# Side-chain changes in an antibody Fv modeled against a carboxymuconolactone decarboxylase-like protein

The target was a carboxymuconolactone decarboxylase-like domain-containing protein from Actinomycetes.

Target sequence (residues cited without a prefix): MTASYETGERYLRGREVLASMNNDPDGLAFWRDVDPDVGPELDRLLGEHCFGDIWAGDGLDKRTRRIIVITTLANQNRMVQLHGHVKSALQQGFTKREILEIFRQLIAYAGFPTALSSVEVARNAFAEFDAETAAAETAAAEAAVQP

Starting Fv (heavy chain H: and light chain L:, each numbered sequentially): VH: DVQLQESGPSLVKPSQTLSLTCSVTGDSIAKKFWSWIRKFPGNRLEYMGYVFSKGLIRYNPSLKSRISITRDTSKNQYYLDLNSVTTEDTATYYCANFVLDYWGQGTLVTVSA VL: DIVLTQSPATLSVTPGNSVSLSCRASQSILSELHWYQQKSHESPRLLIKYASSLVSGIPSRFSGSGSGTDFTLSINSVETEDFGMYFCQQDKKPPYTFGGGTKLEIK

The predicted pose of the binder on its target:
Amino acid sequence: MTASYETGERYLRGREVLASMNNDPDGLAFWRDVDPDVGPELDRLLGEHCFGDIWAGDGLDKRTRRIIVITTLANQNRMVQLHGHVKSALQQGFTKREILEIFRQLIAYAGFPTALSSVEVARNAFAEFDAETAAAETAAAEAAVQP
Amino acid sequence: DVQLQESGPSLVKPSQTLSLTCSVTGDSIAKKFWSWIRKFPGNRLEYMGYVFSKGLIRYNPSLKSRISITRDTSKNQYYLDLNSVTTEDTATYYCANFVLDYWGQGTLVTVSA
Amino acid sequence: DIVLTQSPATLSVTPGNSVSLSCRASQSILSELHWYQQKSHESPRLLIKYASSLVSGIPSRFSGSGSGTDFTLSINSVETEDFGMYFCQQDKKPPYTFGGGTKLEIK
């Protein structure tokens, strides 16, 4: 059964924002399924408020917003979320060098431990992204060969 | 990489429904938005709309209630229906992914009596 | 709707020379402007994302700049395979829209 918020404009806008960055538009669906009572509310808040209202805003472009999020997560030592957002940044079109420059900048303002821990997380995210990209390219090449 | 292929009639009479199919290979359509674009004579491009799932659909307001985009995940296909066509709907129709980095080859649809 | 105005409509160039193509938006789209090339009998091909990010596999002679309302696609040392149509496209605000195109042709 589709919940009423899933067909609303704010939720659709949130999914569009994710898709526009080549991010999985249903990538936070895990939170929807965490609990039958709380999960749908978390999904609604993430889809509508986080992405549909805030990320969709006119004040800053999405690349700038990604940098803010990565910087915040790194400085707060939120390494699980940082890993996910580094992959999302690569999907969005950030280069690995650009992402590493964010952490290089943090040396001056958050110190070496924050920056080095973030670089380690990013290297793992880069490896996962590369593996996923290679697998997708192999699957596409095999599908393109049609009798 | 993702490949898309349009199929459907090349000639449609005015007032009828234009129906096209996009076959997608190299990726599942189930968890992404998929788009229809058309190019008019004179090189004007129009983003017609896109579909995700469960009513997560957006249409260009210029097409209002004339357009319907649907999908069949078991066939890995999505569809365009454009109702009540006129000669002004003559165009090359493309399917594409949401961010428009993968496009089909395009199919010319002529609307004439 | 956000209108994208491309100029010039046609640009004639001798291979080896450099060119710039303009796209102007009717309101700010920040950097959510993308550039496409379409050659005769082909589908559009994405060149530049987010005003300035070169897509993997696109030659480095292509570059993009601008933000807000004024955007430029530059081609340094045009090659014969570069002739065709060029379109800008915005995805900041639905309905997403394209510019009218610039035809790049041999002088």

All complexes were modeled, and every binding outcome is a prediction drawn from them rather than a measurement.

## H:K54L/H:R58K

In CDR-H2, H:K54 only grazed T2, whereas H:R58 formed salt bridges with E9 and E16 and lay against L12. The variant was predicted to bind far less tightly than the starting design, which remained the working design. No reliable pose emerged. Lysine keeps the charge but may not span both glutamates as arginine's broad guanidinium group can, although H:K54L could also have contributed.

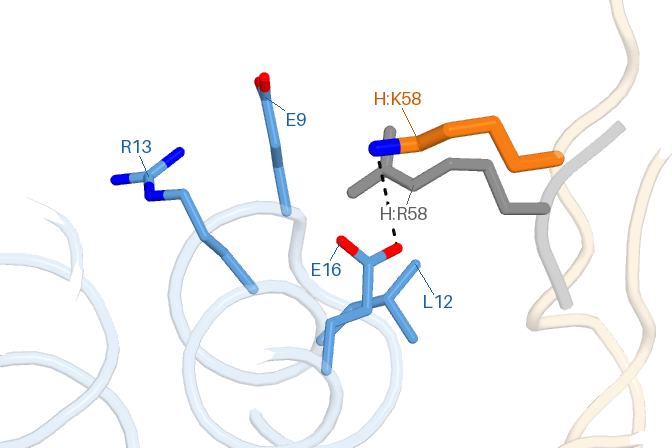
H:R58K beside E9, L12, R13 and E16, with the old side chain gray, the new one orange and target residues blue. Dashes in these pictures mark polar contacts in a single prediction; the text counts only contacts that most of the models share.

## H:F98Y/H:V99E

In CDR-H3, H:F98 rested against E16, A19 and S20, and H:V99 against S20 and N22. Changing both greatly hurt predicted binding and left the complex unresolved. Burying a hydroxyl or a carboxylate where nonpolar side chains had fitted was plausibly costly.

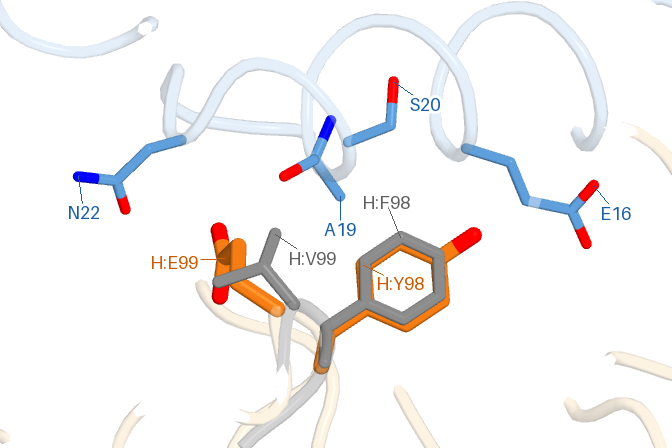
H:F98Y/H:V99E with E16, A19, S20 and N22.

## H:K54R/L:E32D

This variant replaced H:K54, at the margin near T2, and L:E32, the CDR-L1 salt-bridge partner of K62. The result was a probable improvement, and it became the working design. H:R54 formed a salt bridge with E6 and contacted the target's R32 despite their like charges, while the shorter L:D32 still paired with K62. Either the added ion pair or a better-placed carboxylate could have accounted for the gain.

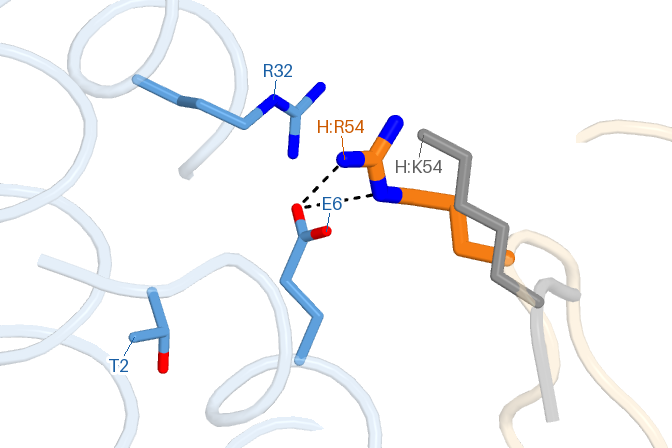
H:K54R with T2, E6 and R32.

## H:L56I/L:Y96F

H:L56 in CDR-H2 lay against Y11, L12 and R15, while L:Y96 in CDR-L3 only brushed E16. The variant was expected to bind more tightly than the working design and replaced it. H:I56 contacted T2 and R15, L:F96 made no lasting target contact, and the unchanged H:K31 gained packing and a salt bridge with D26. The benefit may therefore have come indirectly, through a small adjustment of the loops, and could not be assigned to either change.

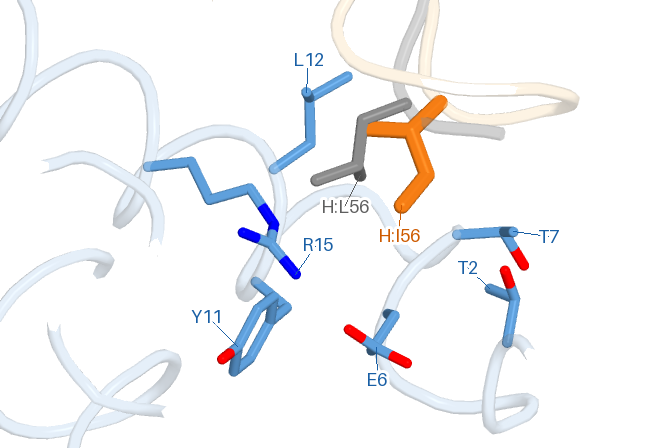
H:L56I with T2, Y11, L12 and R15.

## H:K31T/H:F33R

In CDR-H1, H:K31 paired with D26, and H:F33 sat among L12, R15, E16, A19 and P25. These changes were very damaging to predicted binding, and no dependable pose was found. Threonine cannot form the salt bridge, and arginine would bring a positive charge onto a partly nonpolar patch beside R15.

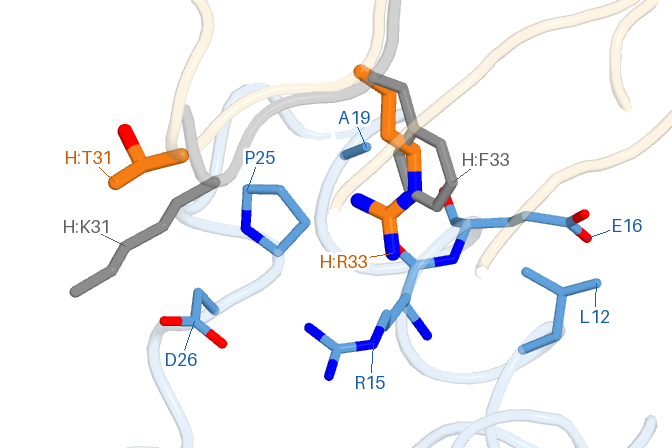
H:K31T/H:F33R, superposed on the earlier design's pose, with L12, R15, E16, A19, P25 and D26.

## H:R58H/L:S31E

H:R58 bridged E9 and E16, and L:S31 in CDR-L1 formed a hydrogen bond with D61. The prediction was a severe impairment, with no settled binding mode. Histidine, shorter and mostly neutral, probably could not sustain the salt bridges, while glutamate would have faced the like charge of D61.

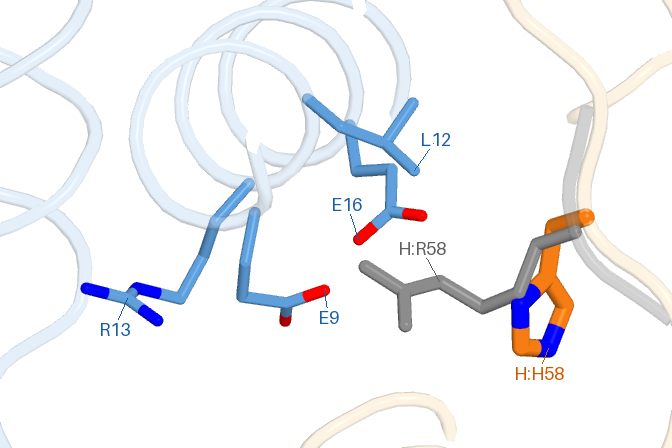
H:R58H, superposed on the earlier design's pose, with E9, L12, R13 and E16.

## H:R54D/L:L30F

In the working design, H:R54 now only skimmed T2, and L:L30 in CDR-L1 lay against D58 and D61. The variant was predicted to bind less tightly. H:D54 formed a salt bridge with R15, and L:F30 contacted D58 and G59. H:F52 and H:S53 gained contacts, but H:K31 lost D26 and H:F33 lost L12, so the new ion pair apparently did not repay the wider rearrangement.

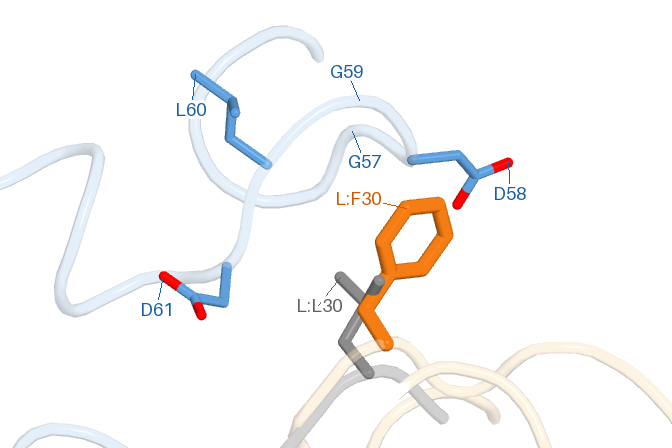
L:L30F beside the target segment from G57 to D61.

## H:F33Y/L:D32N

H:F33 occupied the patch between L12 and P25, and L:D32 paired with K62. Though chemically modest, the changes sharply reduced predicted binding, and no credible pose remained. The added hydroxyl may have crowded a close-fitting site, and asparagine lacks the charge that complemented K62.

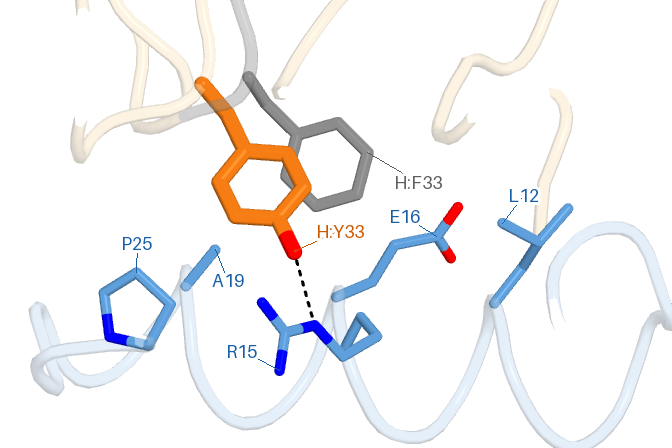
H:F33Y with L12, R15, E16, A19 and P25.

## H:F33V/H:F52W

H:F33 shared R15 and P25 with H:F52 of CDR-H2, which also touched D26. Replacing both gave a probable impairment. H:V33 scarcely reached A19 and P25, while H:W52 kept the partners of the phenylalanine. H:S53 gained a hydrogen bond to D26 and H:R54 paired with E6, but H:K31 lost D26 and H:I56 lost R15. Valine likely left a space that the larger neighboring ring could not fill.

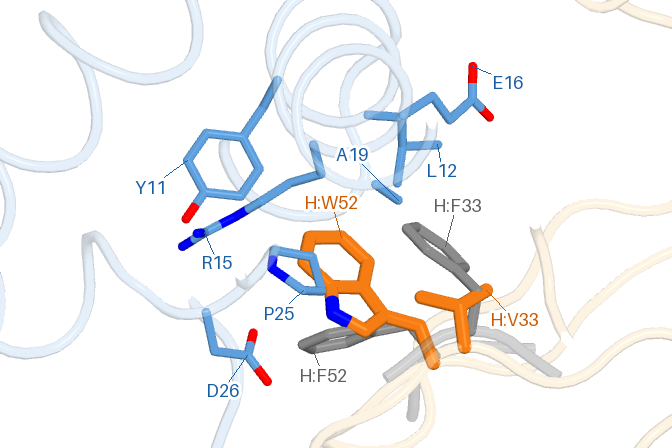
H:F33V/H:F52W with L12, R15, E16, A19, P25 and D26.

## H:F98G/L:K92G

H:F98 covered E16, A19 and S20, while L:K92 in CDR-L3 formed hydrogen bonds to the backbone of A56 and G57 and a salt bridge with D58. The variant was expected to bind far less tightly, and its placement was uncertain. Glycine presumably removed an anchor from each chain and loosened both loops.

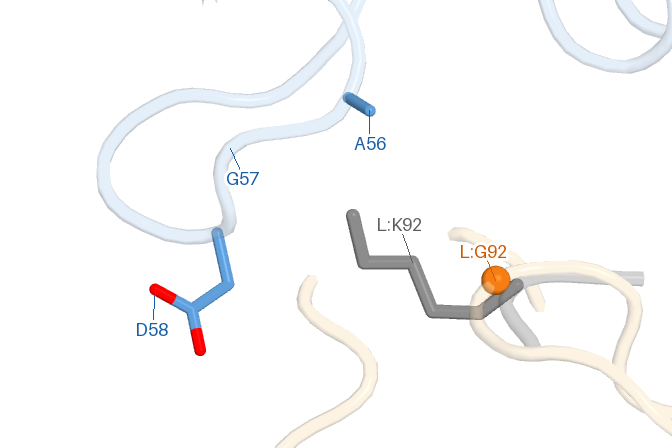
L:K92G with A56, G57 and D58.

## H:R58K/L:D91S

H:R58 engaged E9, L12 and E16, whereas L:D91 in CDR-L3 had only a marginal contact with S20. Predicted binding suffered greatly, and no reliable pose was obtained. H:R58K had now fared badly alongside two different peripheral changes, suggesting that positive charge alone was insufficient there, although it was never tested by itself.

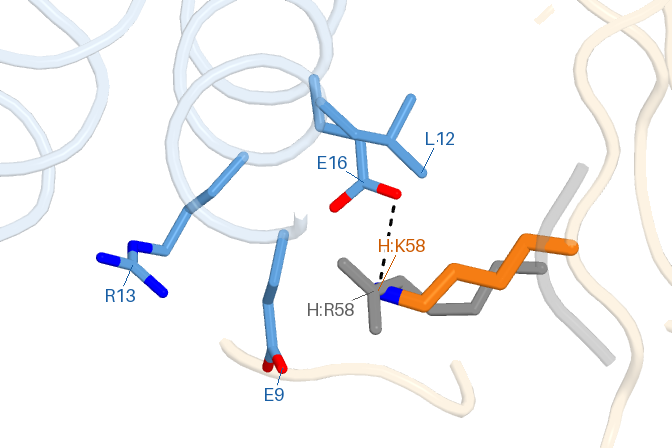
H:R58K with E9, L12, R13 and E16.

## H:I56L/L:Y50L

H:I56 contacted T2 and R15, and L:Y50 in CDR-L2 formed a hydrogen bond with the backbone of S20. The computed outcome was a large impairment. H:L56 returned to Y11 and L12, and L:L50 made no persistent contact. H:R54 paired with E6, while H:K31 lost its packing against D26. Earlier working designs had tolerated H:L56, so the missing tyrosine hydrogen bond was a plausible contributor, though its effect was not isolated.

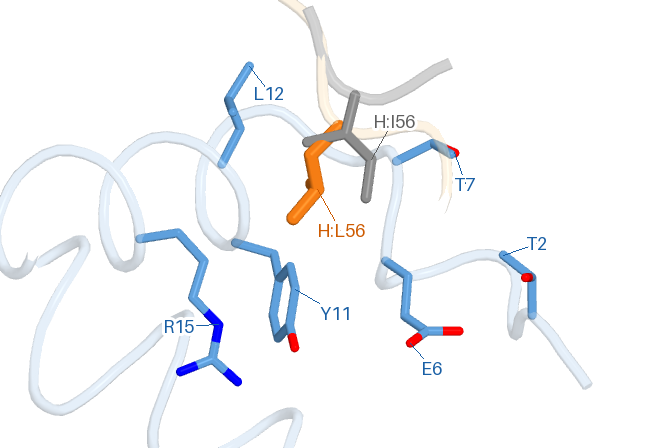
H:I56L with T2, Y11, L12 and R15.

## H:I56V/H:I57H

H:I56 lay against T2 and R15, and its CDR-H2 neighbor H:I57 just reached L12. The variant was predicted to bind less tightly than the working design. H:V56 only grazed L12 and R15, and H:H57 remained marginal. H:K31 again lost D26, and H:F33 lost L12. Valine may have been too short to hold this edge of the interface in place.

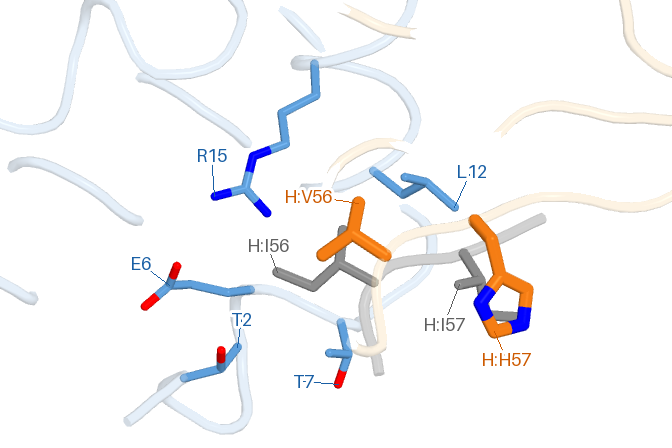
H:I56V/H:I57H with T2, L12 and R15.

## H:I56G/H:I57A

The same isoleucines, beside T2, R15 and L12, were here cut back further. This greatly weakened predicted binding. Neither new residue kept a stable target contact, and the H:K31–D26 and H:F33–L12 contacts disappeared, although H:F52 reached L12 and H:S53 formed hydrogen bonds with R15 and D26. Together with the preceding variant, this suggested that CDR-H2 needed nonpolar bulk here.

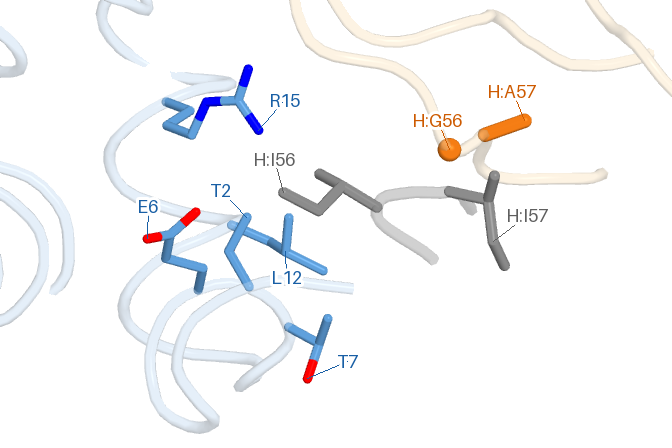
H:I56G/H:I57A with T2, L12 and R15.

## H:R58P/L:L30S

H:R58 held E9 and E16, and L:L30 rested against D58 and D61. The prediction was a substantial impairment. The pose shifted, leaving H:P58 without a lasting target contact, while L:S30 formed a hydrogen bond with D58. H:K31 moved from D26 to D24, H:F33 lost L12, and contacts with A136 and E6 appeared. Proline offers no charge and constrains the backbone, which may have released the Fv from its former position.

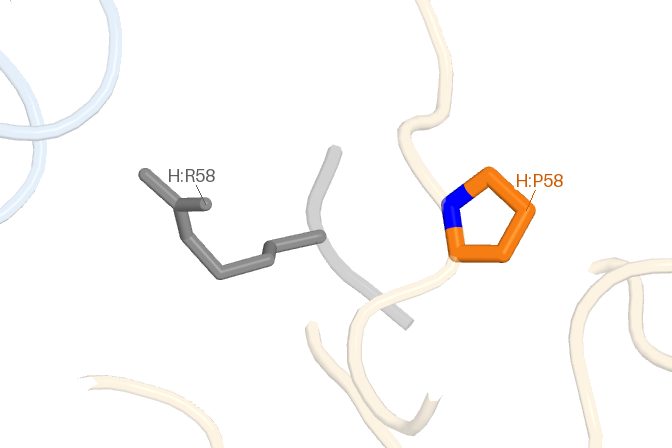
H:R58P, with the old binder superposed on the new pose and no target residue near enough to be drawn.

## The resulting design and the preferences of the target

The best design carried H:K54R/H:L56I/L:E32D/L:Y96F. It was predicted to bind far better than the starting Fv, with a confidently modeled interface.

Final sequence: VH: DVQLQESGPSLVKPSQTLSLTCSVTGDSIAKKFWSWIRKFPGNRLEYMGYVFSRGIIRYNPSLKSRISITRDTSKNQYYLDLNSVTTEDTATYYCANFVLDYWGQGTLVTVSA VL: DIVLTQSPATLSVTPGNSVSLSCRASQSILSDLHWYQQKSHESPRLLIKYASSLVSGIPSRFSGSGSGTDFTLSINSVETEDFGMYFCQQDKKPPFTFGGGTKLEIK

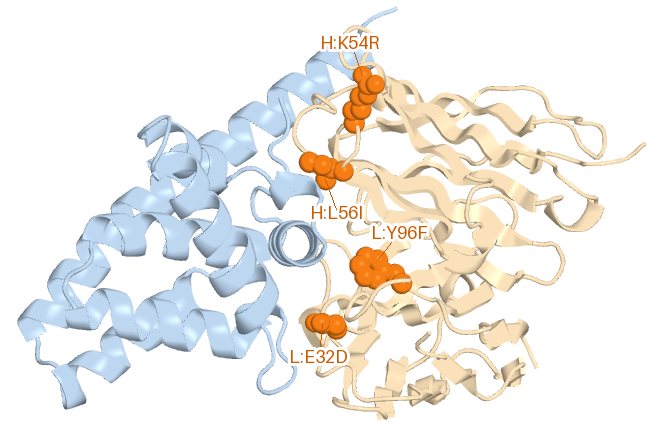
The whole final complex, with the target pale blue, the binder pale orange and side chains that differ from the start as orange spheres.

Because changes came in pairs, the preferences of single positions remained inferences. Along the target helix from E9 to S20 and the following loop, the predictions favored phenylalanines at H:33, H:52 and H:98, flanked by isoleucine at H:56 and valine at H:99. They also favored H:R58 across E9 and E16, and every variant that replaced it fared far worse. H:Y50 and L:Y50 supplied hydrogen bonds to E16 and the S20 backbone, respectively, and H:K31 complemented D26.

Around the target segment from A56 to K62, the predictions favored lysine at L:92 for D58 and the adjacent backbone, a carboxylate at L:32 for K62, serine at L:31 for D61, and leucine at L:30.

The predicted gains came from conservative changes that preserved these anchors. The models argued against adding polar groups to the phenylalanine sites, shrinking H:F33 or H:I56, removing paired charges, or placing an acid beside D61. New salt bridges or hydrogen bonds did not compensate when established contacts were lost.